# Nanobody variants against a Nocardia SRPBCC family protein

A surface made mostly of small or polar residues gives a binder little hydrophobic area to bury, and its hydrogen-bonding groups are already well served by water. That is the problem at this site on an SRPBCC family protein from Nocardia, where a short stretch of strand lies among loops.

Target sequence: MIENIHERTISAPAAQVGELIDKVAVPGNSLWPSPAWPPLELDGPLAAGAAGGHGSVPYTCTAYRPGEFVEFTFAPGFMLDGTHVFEVIDKGAVSSLRHVIRAETRGLSGLLGWHLAVRPLHDALLEELLDNAETAVGTPPEPYRRPVRAQFLYWVSLRLGLD

Starting nanobody (VHH): EVQLVESGGGLVQPGGSLTLSCAASGFTFSNYVFAWYRQAPGKKRELVAGVTLVGNTNYMDSVKGRFTISRDNAKNSVYLQMNSLRAEDTAVYYCAAVRAGRSSDYYSYWGQGTLVTVSS

The predicted pose of the binder on its target:
């Protein structure tokens, strides 16, 4: 079982941050870190049942509470068996934006693929997404600095067409 | 070294007005979201109003149209203008400062509170 959590306290009320996650699959949205990363695309508007993914990572929306919560379930046969979730947590004058992966890896190859390649890329993508959330509410942070290994894997992934 | 010092509380008649002030020191004021909270005896502390770094405001429903939060970055101060006061506004009012960002950068600071009593 893997559990990967990324969270940021955003200088805006939950309603404002919730609008960002509602638009995460809309082309040109301010949250997903395009064009540096493959866009999150779905076969319809964000709602339970909408299928798609980003790059080579396939999933379907399995729960959606507008402005609060989005759950995606990884497609059968993908190296991760489980979910990834966006959640907005109301903290009054500020709010937290959280992303959580909870999944089993498929065999030894899934376990190695996660730790060696997917996690470093995922960690970079999510920290850059959270930077975008802060920027979108008018409080741009110091940009996330990718570790050398993550930057190398990112460069390789661009050449191979992987995410 | 960090201080949030509230002032301006007191006794006021229903329908009256009061301005609360919060003077901040010991941190970079412009990097913080500010909020006023209140706590009446026997009640949970509740968010009254907040103002973000860029000046966006939010209010609890029962004070909308009566209370105004503002910030003055040049004076390192936050204000709560309270108009049309009611008995149910009686509480200790707290200034809070919240810094957003990565979990290692997240802080909240609280003042000692100022008492507002609305009574005839």
């Amino acid at each position: 079982m893997i559990e990967n959590i990324h969270e940021r306290t955003i200088s805006a009320p939950a309603a404002q941050v919730g609008e960002l996650i509602d638009k995460v699959a809309v082309p040109g949205n301010s949250l997903w870190p395009s064009p540096a990363w493959p866009p999150l695309e779905l076969d319809g508007p964000l709602a339970a049942g909408a299928a798609g993914g980003h790059g080579s990572v396939p999933y379907t929306c399995t729960a959606y509470r507008p402005g609060e919560f989005v759950e995606f379930t990884f497609a059968p046969g993908f190296m991760l068996d489980g979910t990834h979730v966006f959640e907005v947590i109301d903290k009054g004058a500020v709010s937290s934006l959280r992303h959580v992966i909870r999944a089993e890896t498929r065999g030894l190859s899934g376990l190695l693929g996660w730790h060696l390649a997917v996690r470093p890329l995922h960690d970079a993508l999510l920290e850059e997404l959270l930077d975008n959330a802060e920027t979108a509410v008018g409080t741009p942070p110091e940009p996330y600095r990718r570790p050398v290994r993550a930057q190398f894997l990112y460069w390789v992934s661009l050449r191979l067409g992987l995410d | 070294e960090v201080q949030l010092v509230e002032s301006g509380g007191g006794l006021v008649q229903p329908g009256g007005s009061l301005t609360l002030s919060c003077a901040a020191s010991g941190f970079t004021f412009s990097n913080y979201v500010f909020a006023w909270y209140r706590q009446a005896p026997g009640k949970k502390r509740e968010l009254v109003a907040g103002v973000t770094l860029v000046g966006n405001t939010n209010y609890m429903d029962s004070v909308k149209g009566r209370f105004t939060i503002s910030r003055d970055n040049a004076k390192n101060s936050v204000y709560l203008q309270m108009n049309s006061l009611r008995a149910e506004d009686t509480a200790v009012y707290y200034c809070a400062a919240v810094r957003a960002g990565r979990s290692s950068d997240y802080y909240s600071y609280w003042g000692q509170g100022t008492l507002v009593t609305v009574s005839s």

Residues are numbered sequentially along each chain, without an antibody numbering scheme. All structures and outcomes here are computed predictions, and no binding has been measured.

## 1. V54H

Benchmarked against the starting design, the V54H variant ranks lower for predicted binding. The edit replaces a small hydrophobic side chain in CDR2 with a larger, polar ring. Neither nanobody is placed reliably on the target, so contacts cannot explain the difference, and Val54 stays.

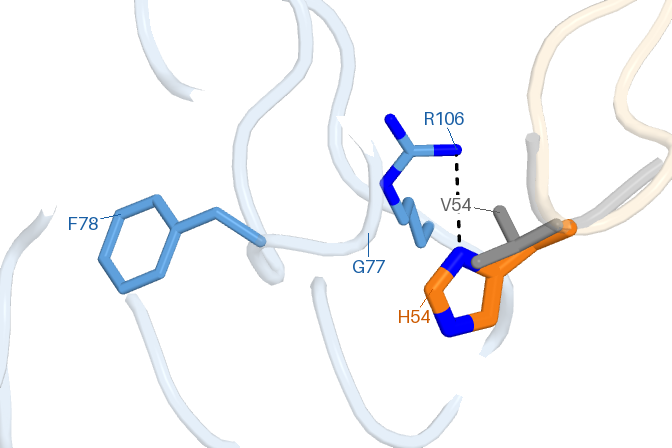
V54H near target Gly77, Phe78 and Arg106, with the old binder laid onto the new pose, the old side chain in gray, the new one in orange and target residues in blue. The close-ups each come from a single predicted structure, whose polar contacts are dashed; the description keeps to bonds found in a majority of the models.

## 2. L53K

The modelled interaction of the L53K variant loses strength against the starting design. Lysine puts a flexible, charged side chain where CDR2 has a hydrophobic one. Burying a charge can be costly, but with the pose uncertain before and after, that is only a guess at the cause. The binder keeps Leu53.

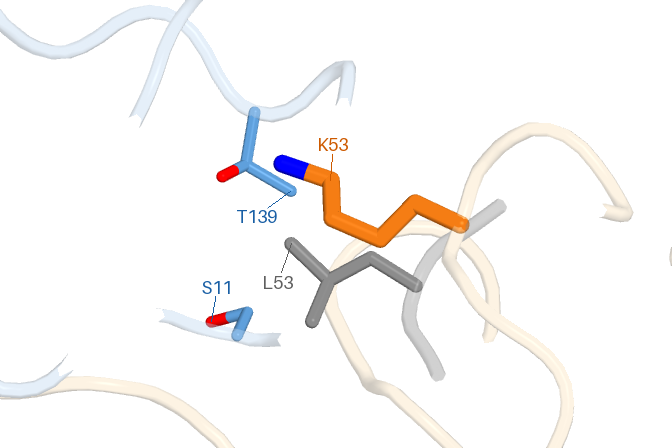
L53K with target Ser11 and Thr139.

## 3. G101W and R102K

Together, G101W and R102K are predicted to be unfavorable for binding. The first adds a bulky ring at a flexible point in CDR3, while the second keeps the positive charge in a different shape. No dependable pose emerges, and the effects of the two edits cannot be separated. Both are dropped.

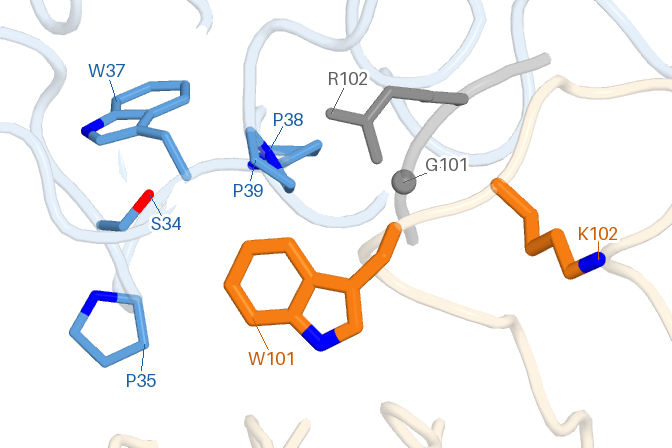
G101W and R102K near target Pro35, Trp37 and Pro38, with the old binder laid onto the new pose.

## 4. L53S and A100T

As far as binding the target goes, L53S with A100T is expected to be detrimental. Both edits introduce a hydroxyl group, shrinking a side chain in CDR2 and enlarging one in CDR3. The placement of the nanobody is still unresolved, so no contact accounts for the loss, and neither edit is kept.

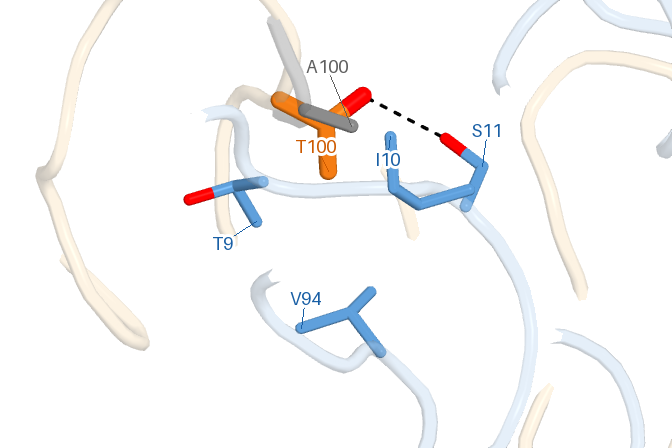
A100T with target Thr9, Ile10, Ser11 and Val94.

## 5. A100L

Compared with the starting design, the A100L variant ranks lower for computed binding. Leucine offers more hydrophobic surface in CDR3 than alanine does, yet the nanobody still has no well-defined position from which to read a cause. The starting design remains the best design so far.

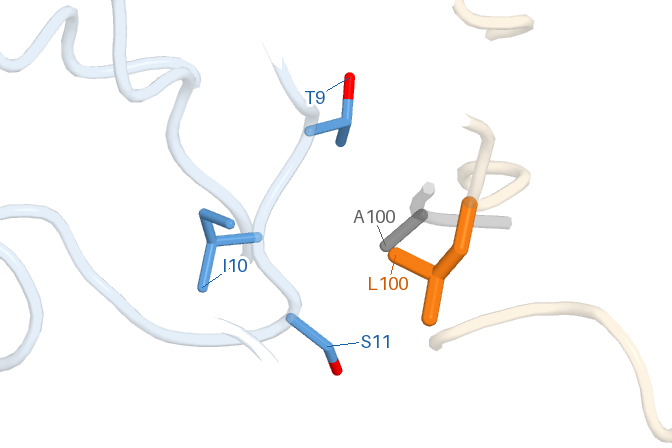
A100L with target Thr9, Ile10 and Ser11.

## 6. S103D and S108T

With S103D and S108T, the predicted interaction gains strength over the starting design. These CDR3 edits add a negative charge and a branched side chain, and the nanobody now takes a defined pose.

Neither Asp103 nor Thr108 of the binder holds a consistent contact with the target. They may act through the shape of the loop, though neither can be credited alone. Both are carried forward.

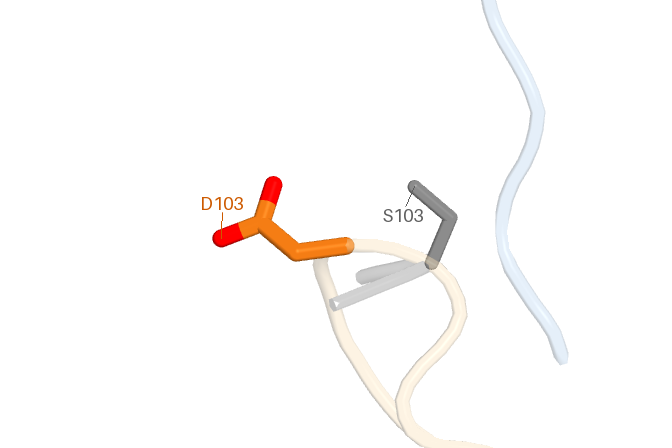
S103D, with no target residue close enough to be drawn.

## 7. G101L and T108I

The combination of G101L and T108I is predicted to be favorable for binding. Before the edits, binder Gly101 forms a main-chain hydrogen bond with the backbone of target Thr9. Leu101 makes no lasting contact, and binder position 108 makes none as either threonine or isoleucine.

Contacts shift elsewhere in CDR3. Binder Ser104 now rests against target Glu7, and both Ser104 and Asp105 gain backbone hydrogen bonds to target Thr9. Binder Arg102 loses its salt bridge with target Asp131 and its packing against target Arg8, which also ends a close approach of positive charges. The new bonds and reduced repulsion plausibly outweigh the losses. Both edits are kept.

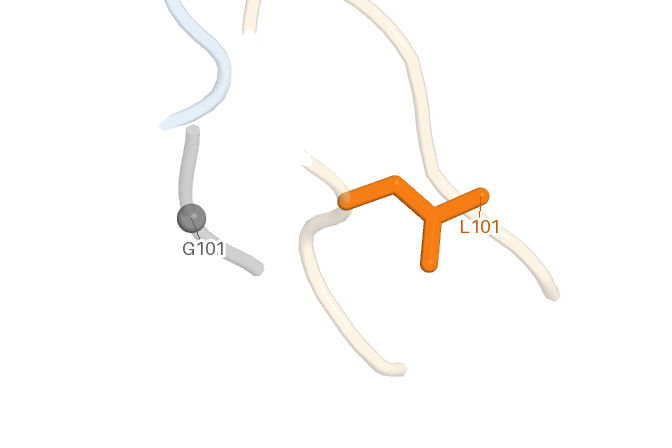
G101L, with the old binder laid onto the new pose and no target residue near enough to be drawn.

## 8. L101G and S104A

For binding the target, L101G with S104A is computed to be beneficial. Binder position 101 returns to glycine without regaining its bond to target Thr9, and like the leucine it has no persistent partner. Binder Ala104 keeps the serine's packing against target Glu7 and its backbone hydrogen bond to Thr9, and adds a backbone bond to target Lys91.

The serine hydroxyl thus appears dispensable. The added bond may explain the gain, but so may the restored flexibility at position 101. Both edits are carried forward.

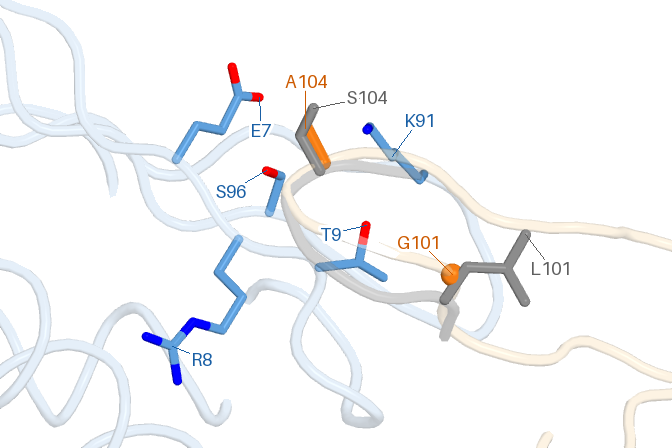
S104A and L101G with target Glu7, Arg8, Thr9 and Lys91.

## 9. T52L

Benchmarked against the best design so far, the T52L variant ranks far lower for predicted binding. Thr52 in CDR2 only grazes the target loop at Ser11, Ala12 and Pro13, yet with leucine the nanobody loses its defined pose.

A light contact need not mean spare room. The longer side chain may crowd this loop, or the threonine hydroxyl may help shape CDR2. The binder keeps Thr52.

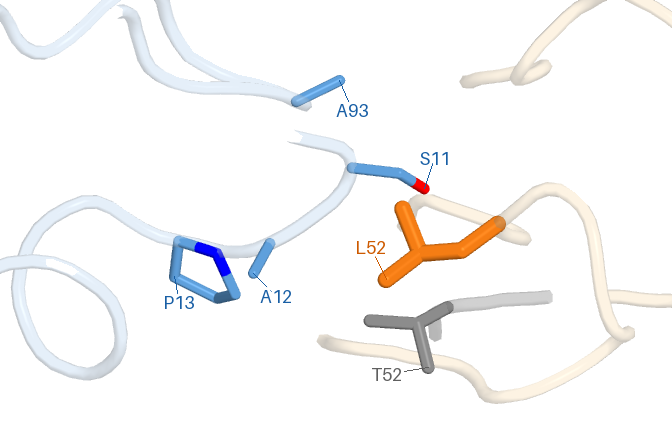
T52L with target Ser11, Ala12, Pro13 and Ala93.

## 10. D103G

The modelled interaction of the D103G variant gains strength over the best design so far. In that design, binder Asp103 has come to share a backbone-to-backbone hydrogen bond with target Thr9, and Gly103 preserves it.

The unchanged contact does not explain the gain. Glycine can adopt backbone angles that strain other residues, so it may let the loop meet the strand more comfortably. Removing a negative charge near target Glu7 could also help. Gly103 is carried forward.

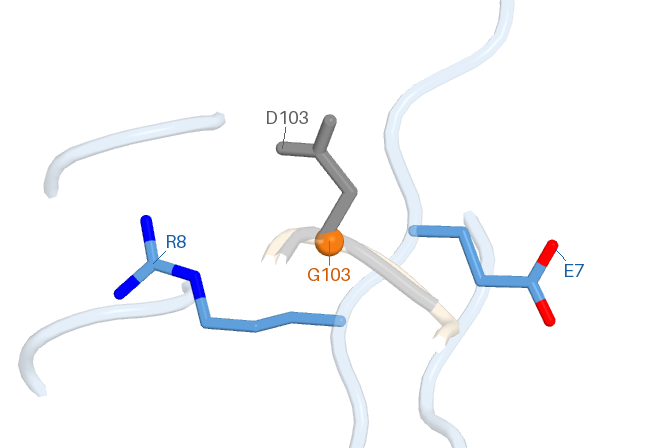
D103G with target Glu7 and Arg8.

## 11. A100H and Y106M

Together, A100H and Y106M are predicted to be strongly unfavorable for binding. In the best design so far, binder Ala100 sits against target Thr9, and binder Tyr106 lies across target Lys91 and Val94. The variant cannot be placed with confidence.

Histidine may be too large for the space beside the strand, and methionine lacks the flat face of a ring. Either could be responsible, and both are discarded.

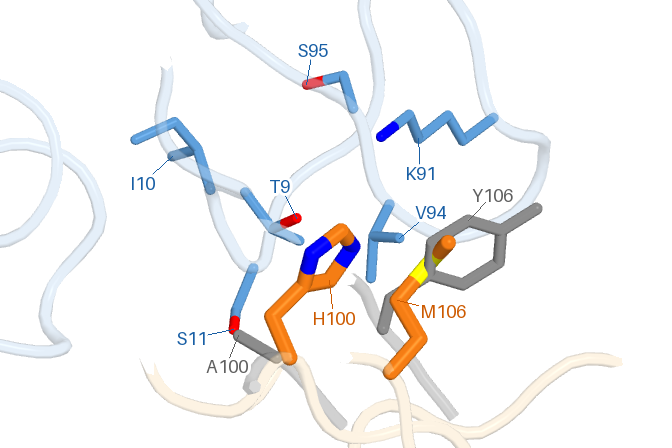
A100H and Y106M near target Thr9, Lys91 and Val94, with the variant laid onto the earlier design's pose.

## 12. N56G and G103D

As far as binding the target goes, N56G with G103D is expected to be detrimental. Asn56 in CDR2 brushes target Gln16, a contact that glycine gives up. Binder Asp103 retains the main-chain bond that Gly103 makes with target Thr9.

G103D reverses the edit of variant 10, so it probably contributes to the loss, while the effect of N56G alone is unknown. Neither edit is kept.

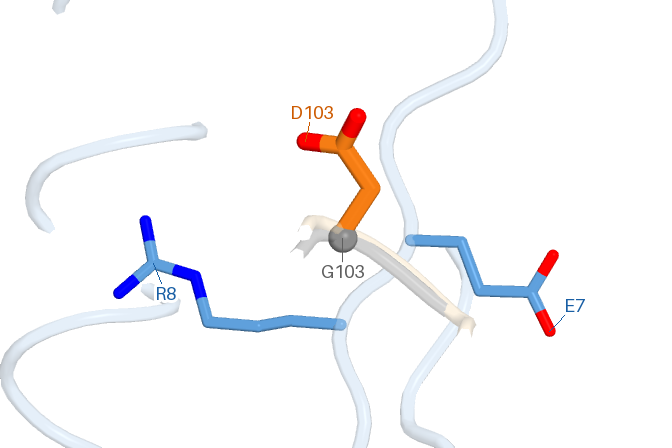
G103D with target Glu7 and Arg8.

## 13. A35L and A104V

Set against the best design so far, the variant with A35L and A104V ranks far lower for computed binding. Ala35 in CDR1 just reaches target Ala93, while binder Ala104 fits against target Glu7 and makes backbone bonds to Thr9 and Lys91. With both alanines enlarged, the pose becomes uncertain.

A branched valine could disturb those bonds, or leucine could push the target loop away. The variant does not distinguish between these explanations, and both alanines stay.

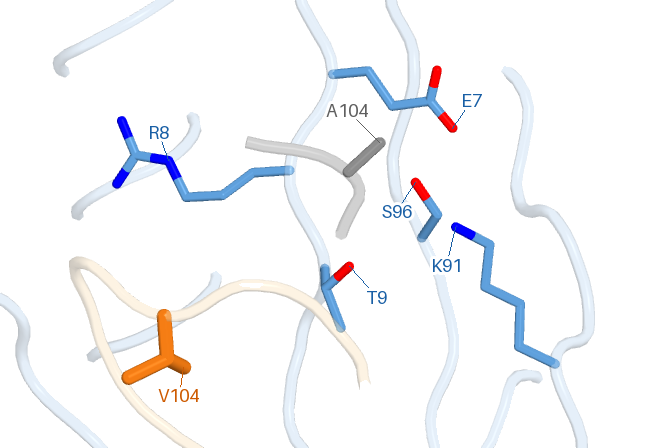
A104V near target Glu7, Thr9 and Lys91, with the variant laid onto the earlier design's pose.

## 14. Y106W

The predicted interaction of the Y106W variant keeps about the strength of the best design so far. Binder Trp106 covers target Lys91 and Val94 as tyrosine does, and also reaches target Thr9. The position seems to have room for a larger ring, but the added contact brings no clear benefit. Tyr106 is retained.

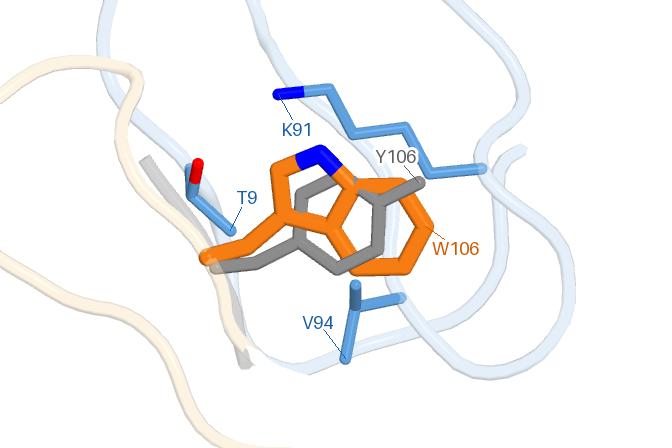
Y106W with target Thr9, Lys91 and Val94.

## 15. Y106F

Y106F is predicted to be roughly neutral for binding. Binder Phe106 lacks the tyrosine hydroxyl but lies against the same target residues, Lys91 and Val94. This suggests that the ring does the work, as suits a surface offering a valine and the hydrocarbon stem of a lysine. The best design so far is unchanged.

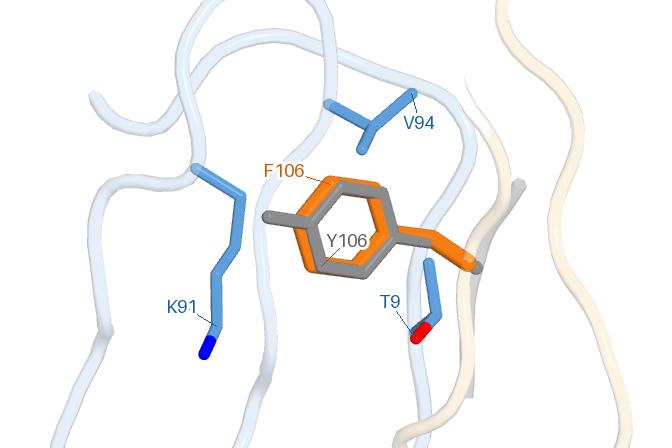
Y106F with target Thr9, Lys91 and Val94.

## 16. L53I and Y106S

For binding the target, L53I with Y106S is computed to be severely detrimental. Beforehand, binder Leu53 leans on target Thr139, and binder Tyr106 on target Lys91 and Val94. Afterwards, no reliable pose remains.

Serine is too short to replace a ring, which makes it a likely cause given the tolerance for phenylalanine and tryptophan. However, isoleucine branches closer to the backbone than leucine and may also fit poorly. Both edits are dropped.

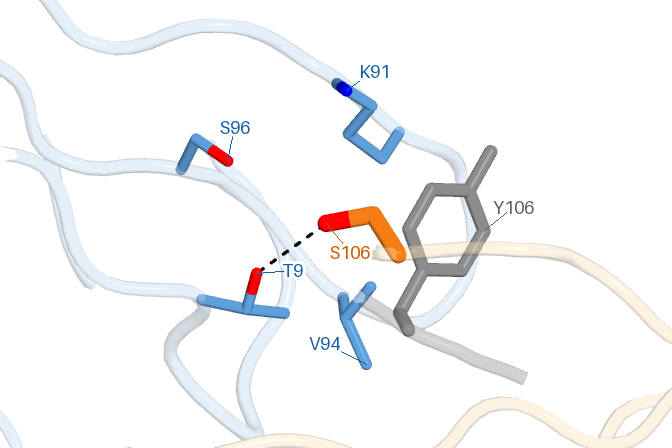
Y106S with target Thr9, Lys91, Val94 and Ser96.

## 17. V98L and G103Y

Benchmarked against the best design so far, the variant with V98L and G103Y ranks far lower for predicted binding. Binder Leu98 keeps the valine's contact with target Val94 and extends to Ala93. Binder Tyr103 preserves the main-chain bond to target Thr9.

These contacts do not explain so large a drop. Strain from replacing the glycine and crowding by the leucine are both possible. Neither edit is kept.

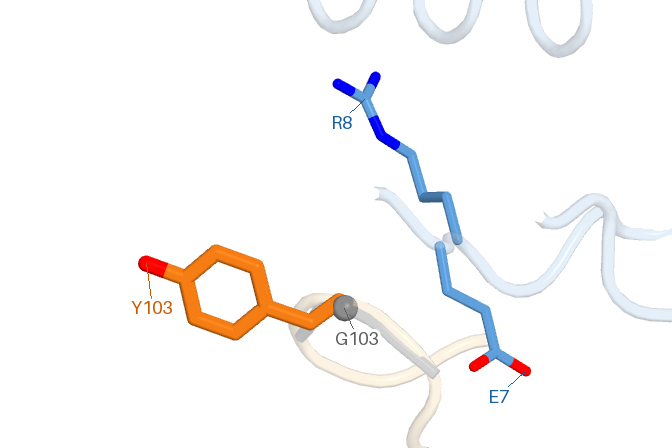
G103Y with target Glu7 and Arg8.

## The best design overall

Variant 10 is the best of the series, with a confidently modelled interface and a far higher rank for predicted binding than the starting design. Its net edits are S103G, S104A and S108I, all in CDR3.

Final sequence: EVQLVESGGGLVQPGGSLTLSCAASGFTFSNYVFAWYRQAPGKKRELVAGVTLVGNTNYMDSVKGRFTISRDNAKNSVYLQMNSLRAEDTAVYYCAAVRAGRGADYYIYWGQGTLVTVSS

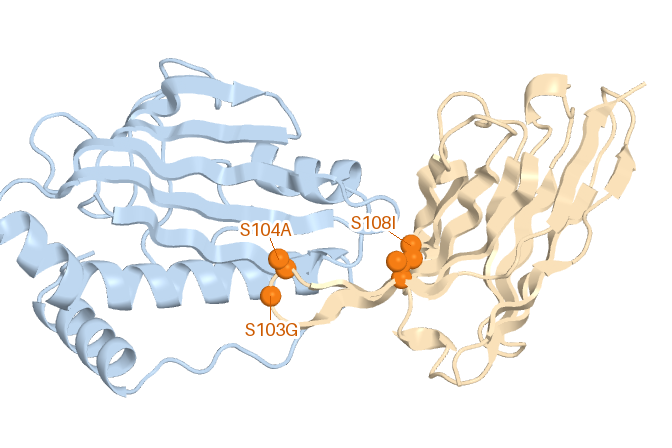
The whole final complex, with the target in pale blue, the binder in pale orange and the side chains that differ from the start as orange spheres.

## What this target wants from a binder

The predictions favor a CDR3 that meets the target strand through backbone hydrogen bonds. Binder Gly103, Ala104 and Asp105 all bond to target Thr9, with Ala104 also engaging Glu7 and Lys91, and binder Ala100 rests against Thr9. Small side chains appear to suit positions 100, 103 and 104, although only the preference for glycine over aspartate at 103 is isolated in this pose. At binder position 106, the predictions favor an aromatic ring over target Lys91 and Val94, with tyrosine, phenylalanine and tryptophan about equal.

Mostly hydrophobic side chains of modest size complete the modelled interface. Binder Val33, Leu47 and Val98 meet the target loop from Gly92 to Val94, binder Leu53 and Val54 meet target Thr139 and Gly138, and binder Asn58 meets target Pro13.

The predictions argue most directly against replacing binder Thr52 with leucine. On the less certain evidence of paired edits, they also disfavor removing the ring at binder position 106 and adding bulk at positions 35, 98, 100, 103 or 104.